# Designing a nanobody against the ATP synthase epsilon chain

The target is the ATP synthase epsilon chain from Gammaproteobacteria: MAAMTVHLDIVSAEKSIFNGRVSHLQVSGAEGELGIMPGHTPLLTMIKPGMARIIKQNEEEEVFYLSGGMLEVQHSSVSVLADVVMRADEIDEQAALESKKRAEALMAEAGADFNYEAAMVELSKAMAQLRVVETIKKNIAR

The starting nanobody, numbered sequentially like the target, is: DVQLQESGGGLVQAGGSLRLSCAASGSTSIIKAMGWWRQAPGKEREFVARILRNGEITLADSVKGRFTISIDSAENTLALQMNRLKPEDTAVYYCFAFGRDLYWGQGTQVTVSS

Every structure and every change in binding described here is a computed prediction rather than a measurement.

## CDR3 and the neighbouring loops

What happens when the binder's CDR3 loop receives D101N+L102I? Predicted affinity is higher, and this mutant becomes the best design so far. Ile102 keeps leucine's contacts with target Leu44, Thr45 and Met46 and also reaches Met70, so its branched shape may suit this largely hydrophobic patch better. Position 101 only grazes target Met46 before and after, while binder Lys32 loses its packing against target Asp83. Neither mutation can be credited alone.

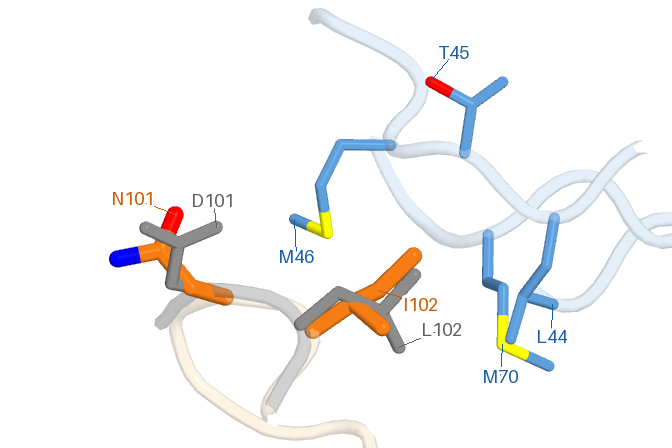
L102I and D101N beside target Leu44, Thr45, Met46 and Met70, with old side chains gray, new ones orange and target residues blue. Here and below, any dashes link polar atoms that lie close in one sampled model; the text goes by what most predictions agree on, which may be fewer bonds.

How does F96L+I102G fare in the same loop? It is predicted to be strongly deleterious, and no reliable binding pose emerges. Binder Phe96 and Ile102 both rest against target Leu44 and Met70. Shrinking one side chain and deleting the other probably leaves that patch poorly covered.

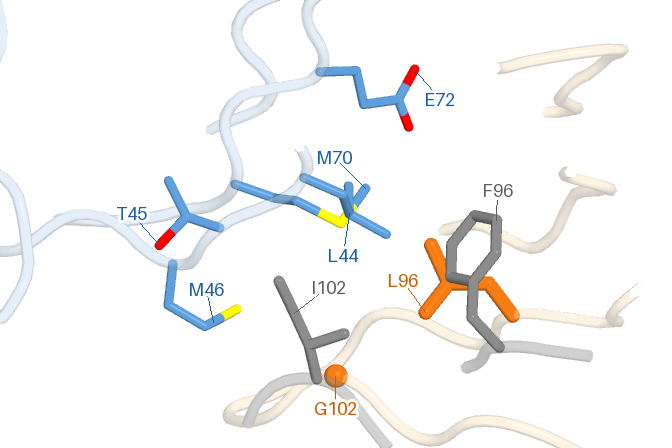
I102G and F96L near target Leu44, Met46 and Met70.

What about A33W+R50H+N54L+I102Y, spread over all three binder CDRs? Predicted affinity is far lower, with no dependable pose. Histidine is shorter than Arg50 and mostly uncharged, so it is unlikely to keep the salt bridge to target Glu72. Bulky rings also replace Ile102 and Ala33, which lies near target Leu81, and Asn54 had only brushed target Ala13. The cause could lie in several places.

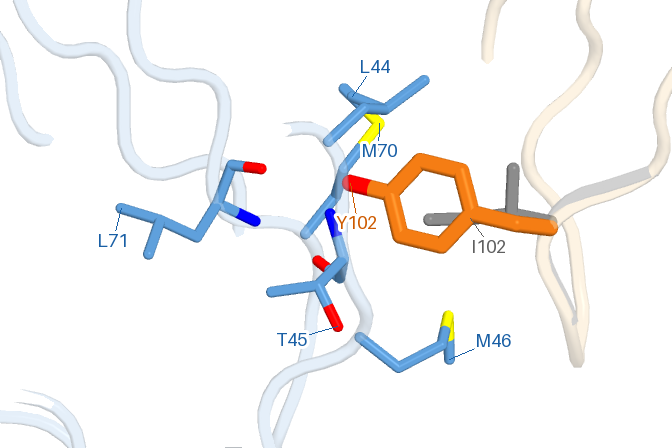
I102Y, overlaid on the earlier design's pose, with target Leu44, Met46 and Met70.

Where does R50Q+G99S lead? The modelled interface deteriorates sharply, and the binder's placement becomes uncertain. Glutamine can form hydrogen bonds but lacks the charge that Arg50 pairs with target Glu72, making this the likelier cause. Binder Gly99 has no steady contact, though replacing it could restrict the CDR3 backbone.

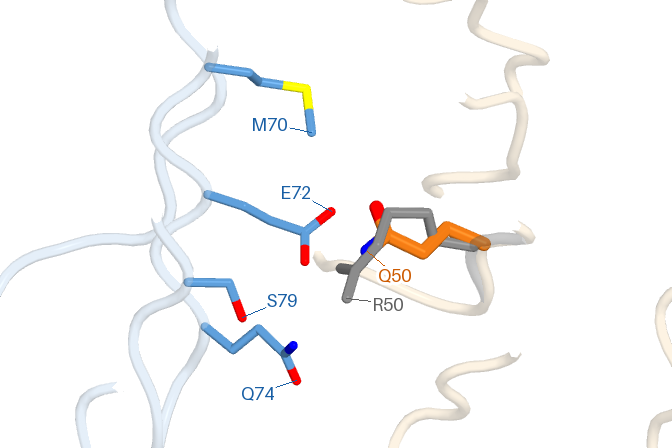
R50Q, overlaid on the earlier design's pose, with target Glu72, Gln74 and Ser79.

What does the binder make of R50Y+F96S+G99I+I102Y? The combination is predicted to be highly deleterious and yields no trustworthy pose. It removes the charge facing target Glu72 and swaps the Phe96 ring, which covers target Leu44 and Met70, for a small polar group. With positions 99 and 102 also enlarged, the effects cannot be separated.

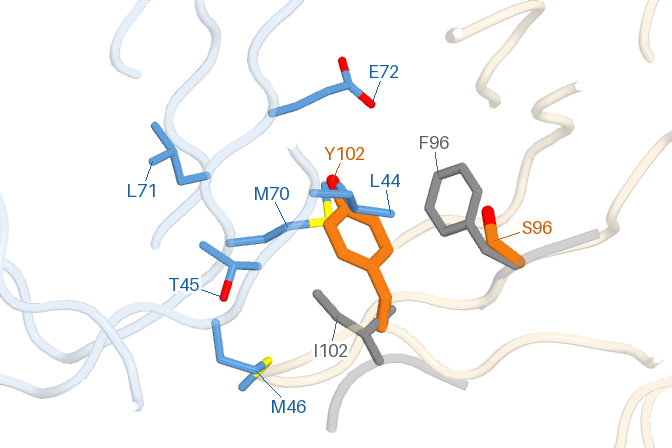
I102Y and F96S, overlaid on the earlier design's pose, with target Leu44, Met46 and Met70.

How does L52D+T58S+F98L+I102L compare with the best design so far? Predicted affinity falls a long way, and the pose is unresolved. Binder Leu52 lies against target Leu81, an awkward neighbour for aspartate, and leucine offers less surface than Phe98 to target Met46, Gly69 and Met70. These seem likelier causes than restoring the original Leu102 or trimming Thr58, which only skims target Gln74.

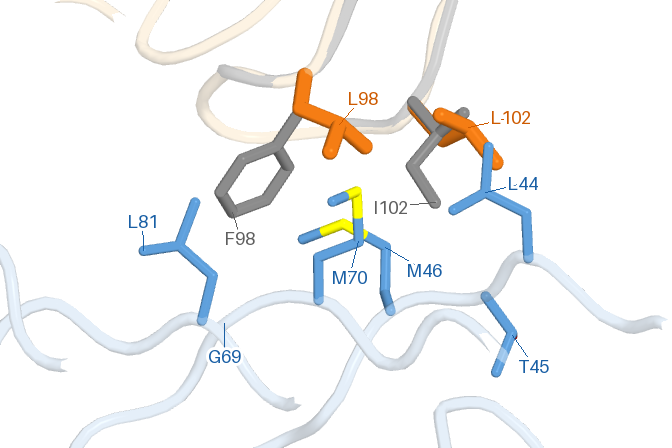
I102L and F98L, overlaid on the earlier design's pose, with target Leu44, Met46, Met70 and Leu81.

What follows from G99Y+I102K in CDR3? The modelled interface deteriorates badly, leaving no credible pose. Lysine brings a charge to where Ile102 meets target Leu44, Met46 and Met70, none of which can offset it. Tyrosine in place of the flexible Gly99 may also distort the binder's loop.

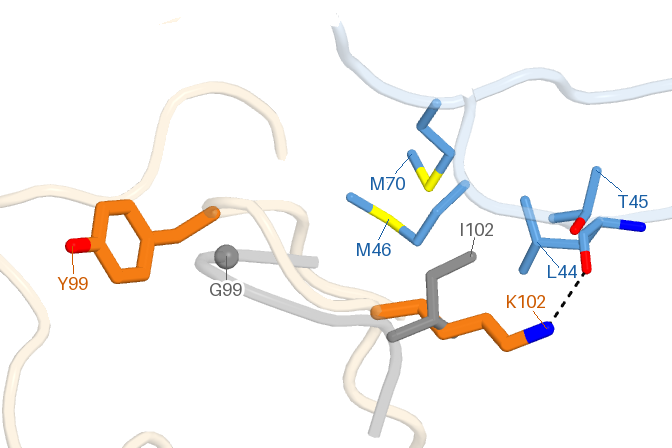
I102K and G99Y near target Leu44, Thr45, Met46 and Met70.

## CDR2 and the adjoining surface

What does N54A+E56K do in the binder's CDR2? It is predicted to be beneficial, and both mutations are carried forward. Glu56 had no steady partner, whereas Lys56 forms a salt bridge with target Asp9. Asn54 only brushed target Ala13, but Ala54 nestles against target Glu14 with a backbone hydrogen bond.

Binder Leu52 and Arg53 also engage target Glu14, and binder Arg50 gains contact with target Leu81. A smaller side chain and a reversed charge may together let the loop settle against this acidic edge.

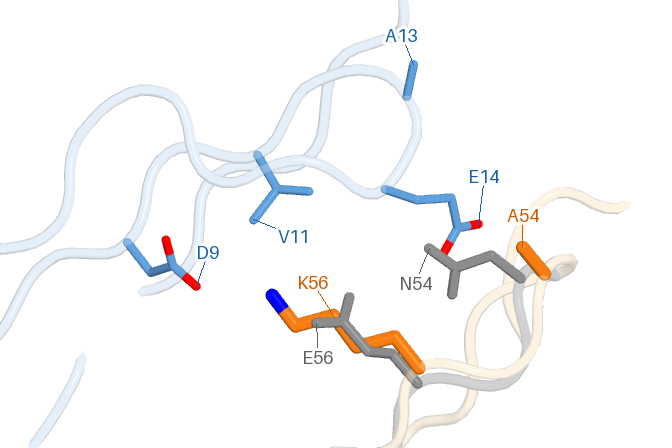
N54A and E56K with target Asp9, Val11, Ala13 and Glu14.

And T28V+T58K+F98W+R100K? The modelled interface improves, making this the best design so far. Trp98 keeps phenylalanine's contacts with target Met46, Gly69 and Met70, and its larger ring extends to Leu81. Lys58 hydrogen-bonds to target Ser77, where threonine only skimmed Gln74. These are plausible sources of the gain, since position 28 has no steady contact and position 100 still just grazes target Met46.

Elsewhere, binder Glu44 gains contact with target Pro42, and Arg53 loses its backbone hydrogen bond to target Glu14. Binder Arg50 no longer lies snugly against target Glu72 but keeps the salt bridge.

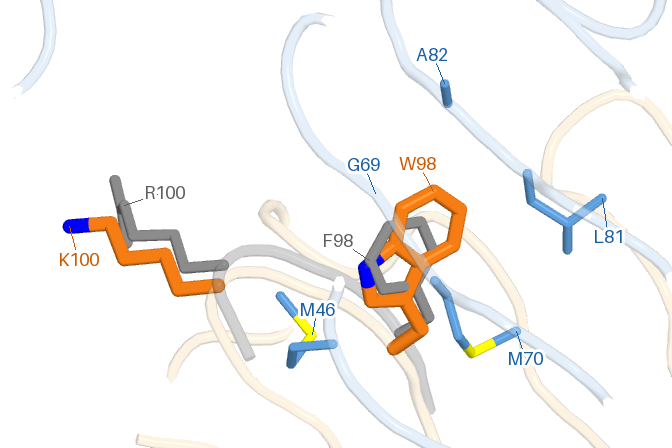
F98W and R100K with target Met46, Gly69, Met70 and Leu81.

What is the effect of R50G+K100N on this design? Predicted affinity is much lower, and no pose can be trusted. Binder Arg50 now pairs with target Glu72, hydrogen-bonds to Ser79 and leans on Leu81, and glycine can replace none of this. Lys100 is peripheral, so losing the arginine probably matters more.

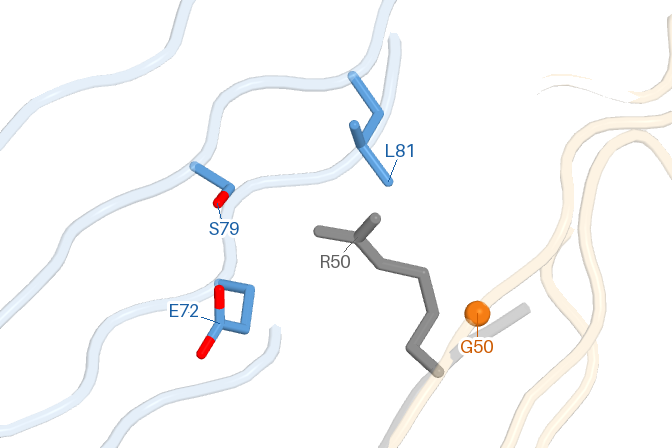
R50G with target Glu72, Ser79 and Leu81.

How does CDR2 respond to L52P+K56S? The pair is predicted to be strongly deleterious. Leu52 rested against target Glu14, and Lys56 by now only hovered near target Asp9, Val11, Glu14 and Ser16. Neither replacement holds a steady contact, so the loop seems to lose its grip on this edge. That apparently outweighs binder Arg50 moving closer to target Glu72 and Lys58 bonding to target Ser79.

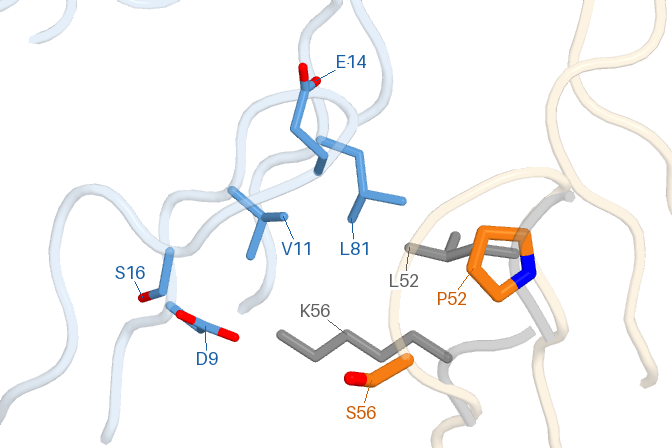
K56S and L52P with target Asp9, Val11, Glu14, Ser16 and Leu81.

What comes of L52Q+F96L? The modelled interface deteriorates markedly. Gln52 touches target Leu81 in place of Glu14, and Leu96 keeps target Leu44 but loses Met70. Binder framework residue Trp37 also loses target Pro42 and Leu43. Thinner hydrophobic coverage could explain the decline, even though binder Lys58 gains a hydrogen bond to target Ser79.

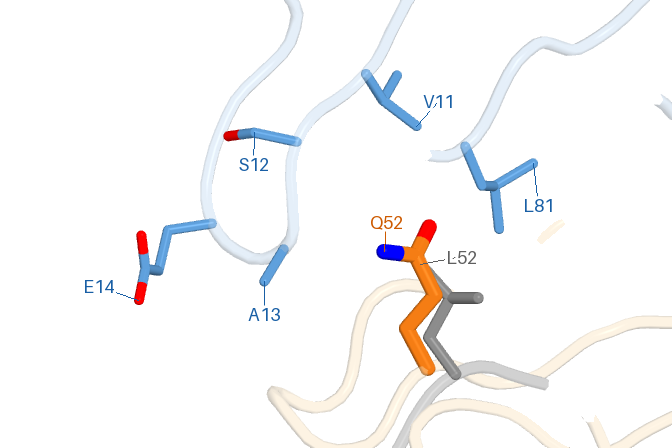
L52Q with target Val11, Ala13, Glu14 and Leu81.

## The polar rim and the hydrophobic centre

How does K58Q+I102H change things? Predicted affinity drops steeply, and the binder finds no convincing pose. Glutamine is shorter than Lys58 and may miss target Ser77. Histidine puts a polar ring where Ile102 fits against target Leu44, Thr45, Met46 and Met70, and either mutation could be responsible.

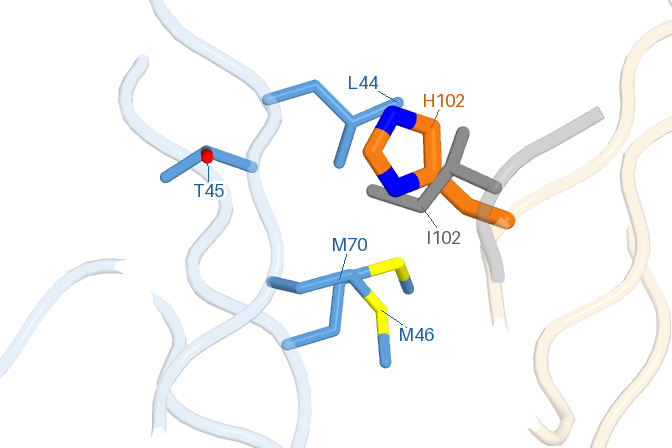
I102H with target Leu44, Thr45, Met46 and Met70.

What happens with K58R+N101H? It is predicted to be highly deleterious. Yet Arg58 keeps the hydrogen bond to target Ser77 and adds a salt bridge to Glu72, a bond to Ser79 and bonds to the target backbone. Binder Phe47 gains a backbone hydrogen bond to target Gln74, and His101 grazes target Met46 as asparagine did. The contacts do not explain this result, and a richer network is no guarantee of higher predicted affinity.

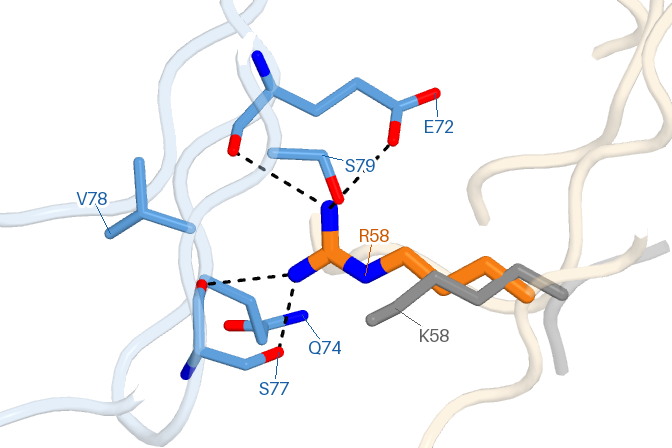
K58R with target Glu72, Gln74, Ser77 and Ser79.

Where does L52G+K56Y+F96W+N101M leave the binder? Predicted affinity is far lower. Trp96 covers target Leu44 and Met70 as phenylalanine did, Tyr56 settles on target Val11, and Met101 stays peripheral. Binder Trp37 and Lys58 gain hydrogen bonds to target Glu72 and Ser79, respectively. However, Gly52 gives up leucine's contact with target Glu14, and tyrosine removes a positive charge near the acidic edge, which may cost more than the additions supply.

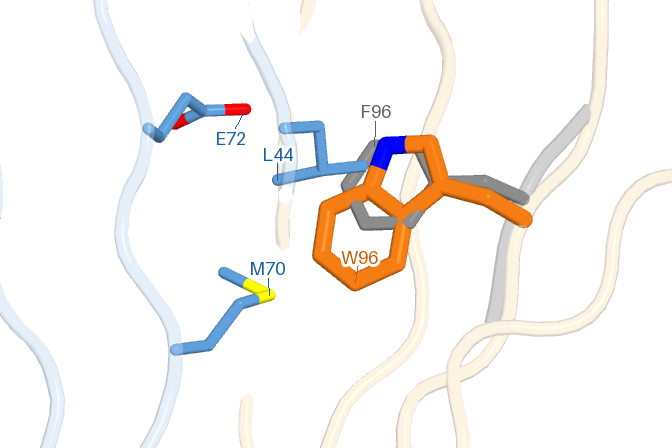
F96W with target Leu44, Met70 and Glu72.

What about K32M+N101M, in CDR1 and CDR3? The modelled interface deteriorates substantially. Binder Lys32 forms a salt bridge with target Asp83, which the uncharged methionine merely brushes, while binder Lys58 gains a bond to target Ser79. The lost charge pair is the natural suspect. Still, every mutant that replaces Asn101 fares much worse, so that position may contribute despite only grazing target Met46.

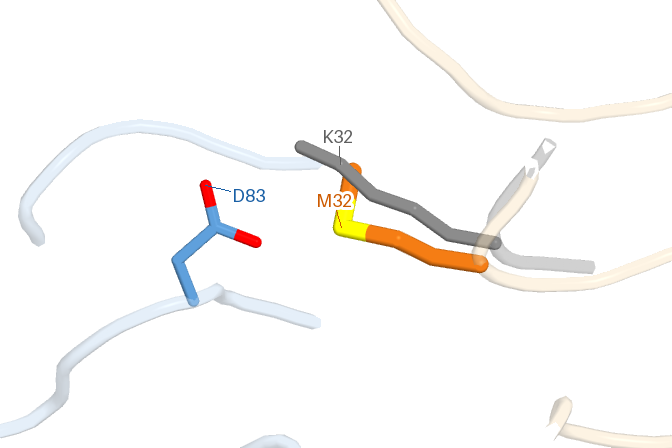
K32M with target Asp83.

How does R50K+L52V+F96P+I102V perform? It is predicted to be severely deleterious, with no reliable pose. Lysine keeps Arg50's charge but lacks its broad hydrogen-bonding tip for target Glu72 and Ser79. The valines shorten the side chains facing target Glu14 and the Leu44 patch, and proline both removes the Phe96 ring and constrains the backbone. No single mutation can be blamed.

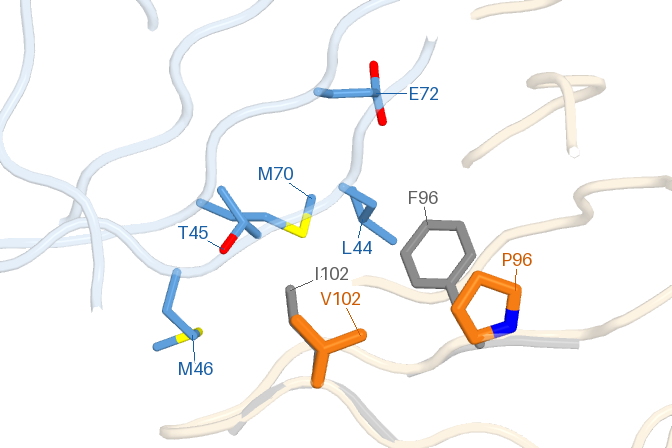
I102V and F96P, overlaid on the earlier design's pose, with target Leu44, Met46 and Met70.

## What this target wants from a binder

The best design overall carries T28V+N54A+E56K+T58K+F98W+R100K+D101N+L102I. Its predicted affinity is far higher than that of the starting nanobody, and its modelled interface is moderately confident.

Its sequence is: DVQLQESGGGLVQAGGSLRLSCAASGSVSIIKAMGWWRQAPGKEREFVARILRAGKIKLADSVKGRFTISIDSAENTLALQMNRLKPEDTAVYYCFAWGKNIYWGQGTQVTVSS

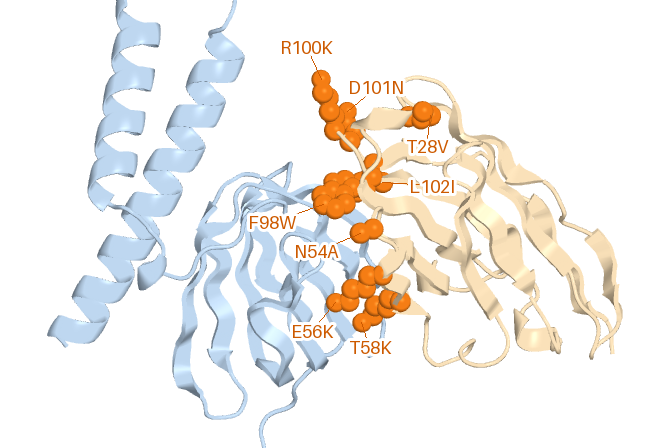
The whole final complex, with the target pale blue, the binder pale orange and side chains that differ from the start shown as orange spheres.

The predictions favor large hydrophobic side chains over target Leu44, Met46, Met70 and Leu81, supplied by binder Phe96, Trp98 and Ile102. The binder's framework extends the contact, with Trp37 and Trp104 around target Leu44, Glu44 at target Thr41 and Pro42, and Phe47 against target Glu72 and Gln74.

Around that centre, they favor positive charges facing the target's acidic residues: binder Arg50 at Glu72, Lys32 at Asp83 and, more loosely, Lys56 near Asp9. Binder Leu52 and a small Ala54 suit the edge at target Glu14, and Lys58 reaches target Ser77.

They disfavor replacing binder Arg50 or Leu52, shrinking Phe96 or Trp98's position, removing the charge at position 32, and putting tiny, polar or charged residues at 102. Binder Gly99 and Asn101 also look safest left alone. Because every mutant combines several mutations, these preferences are inferences from the overall pattern.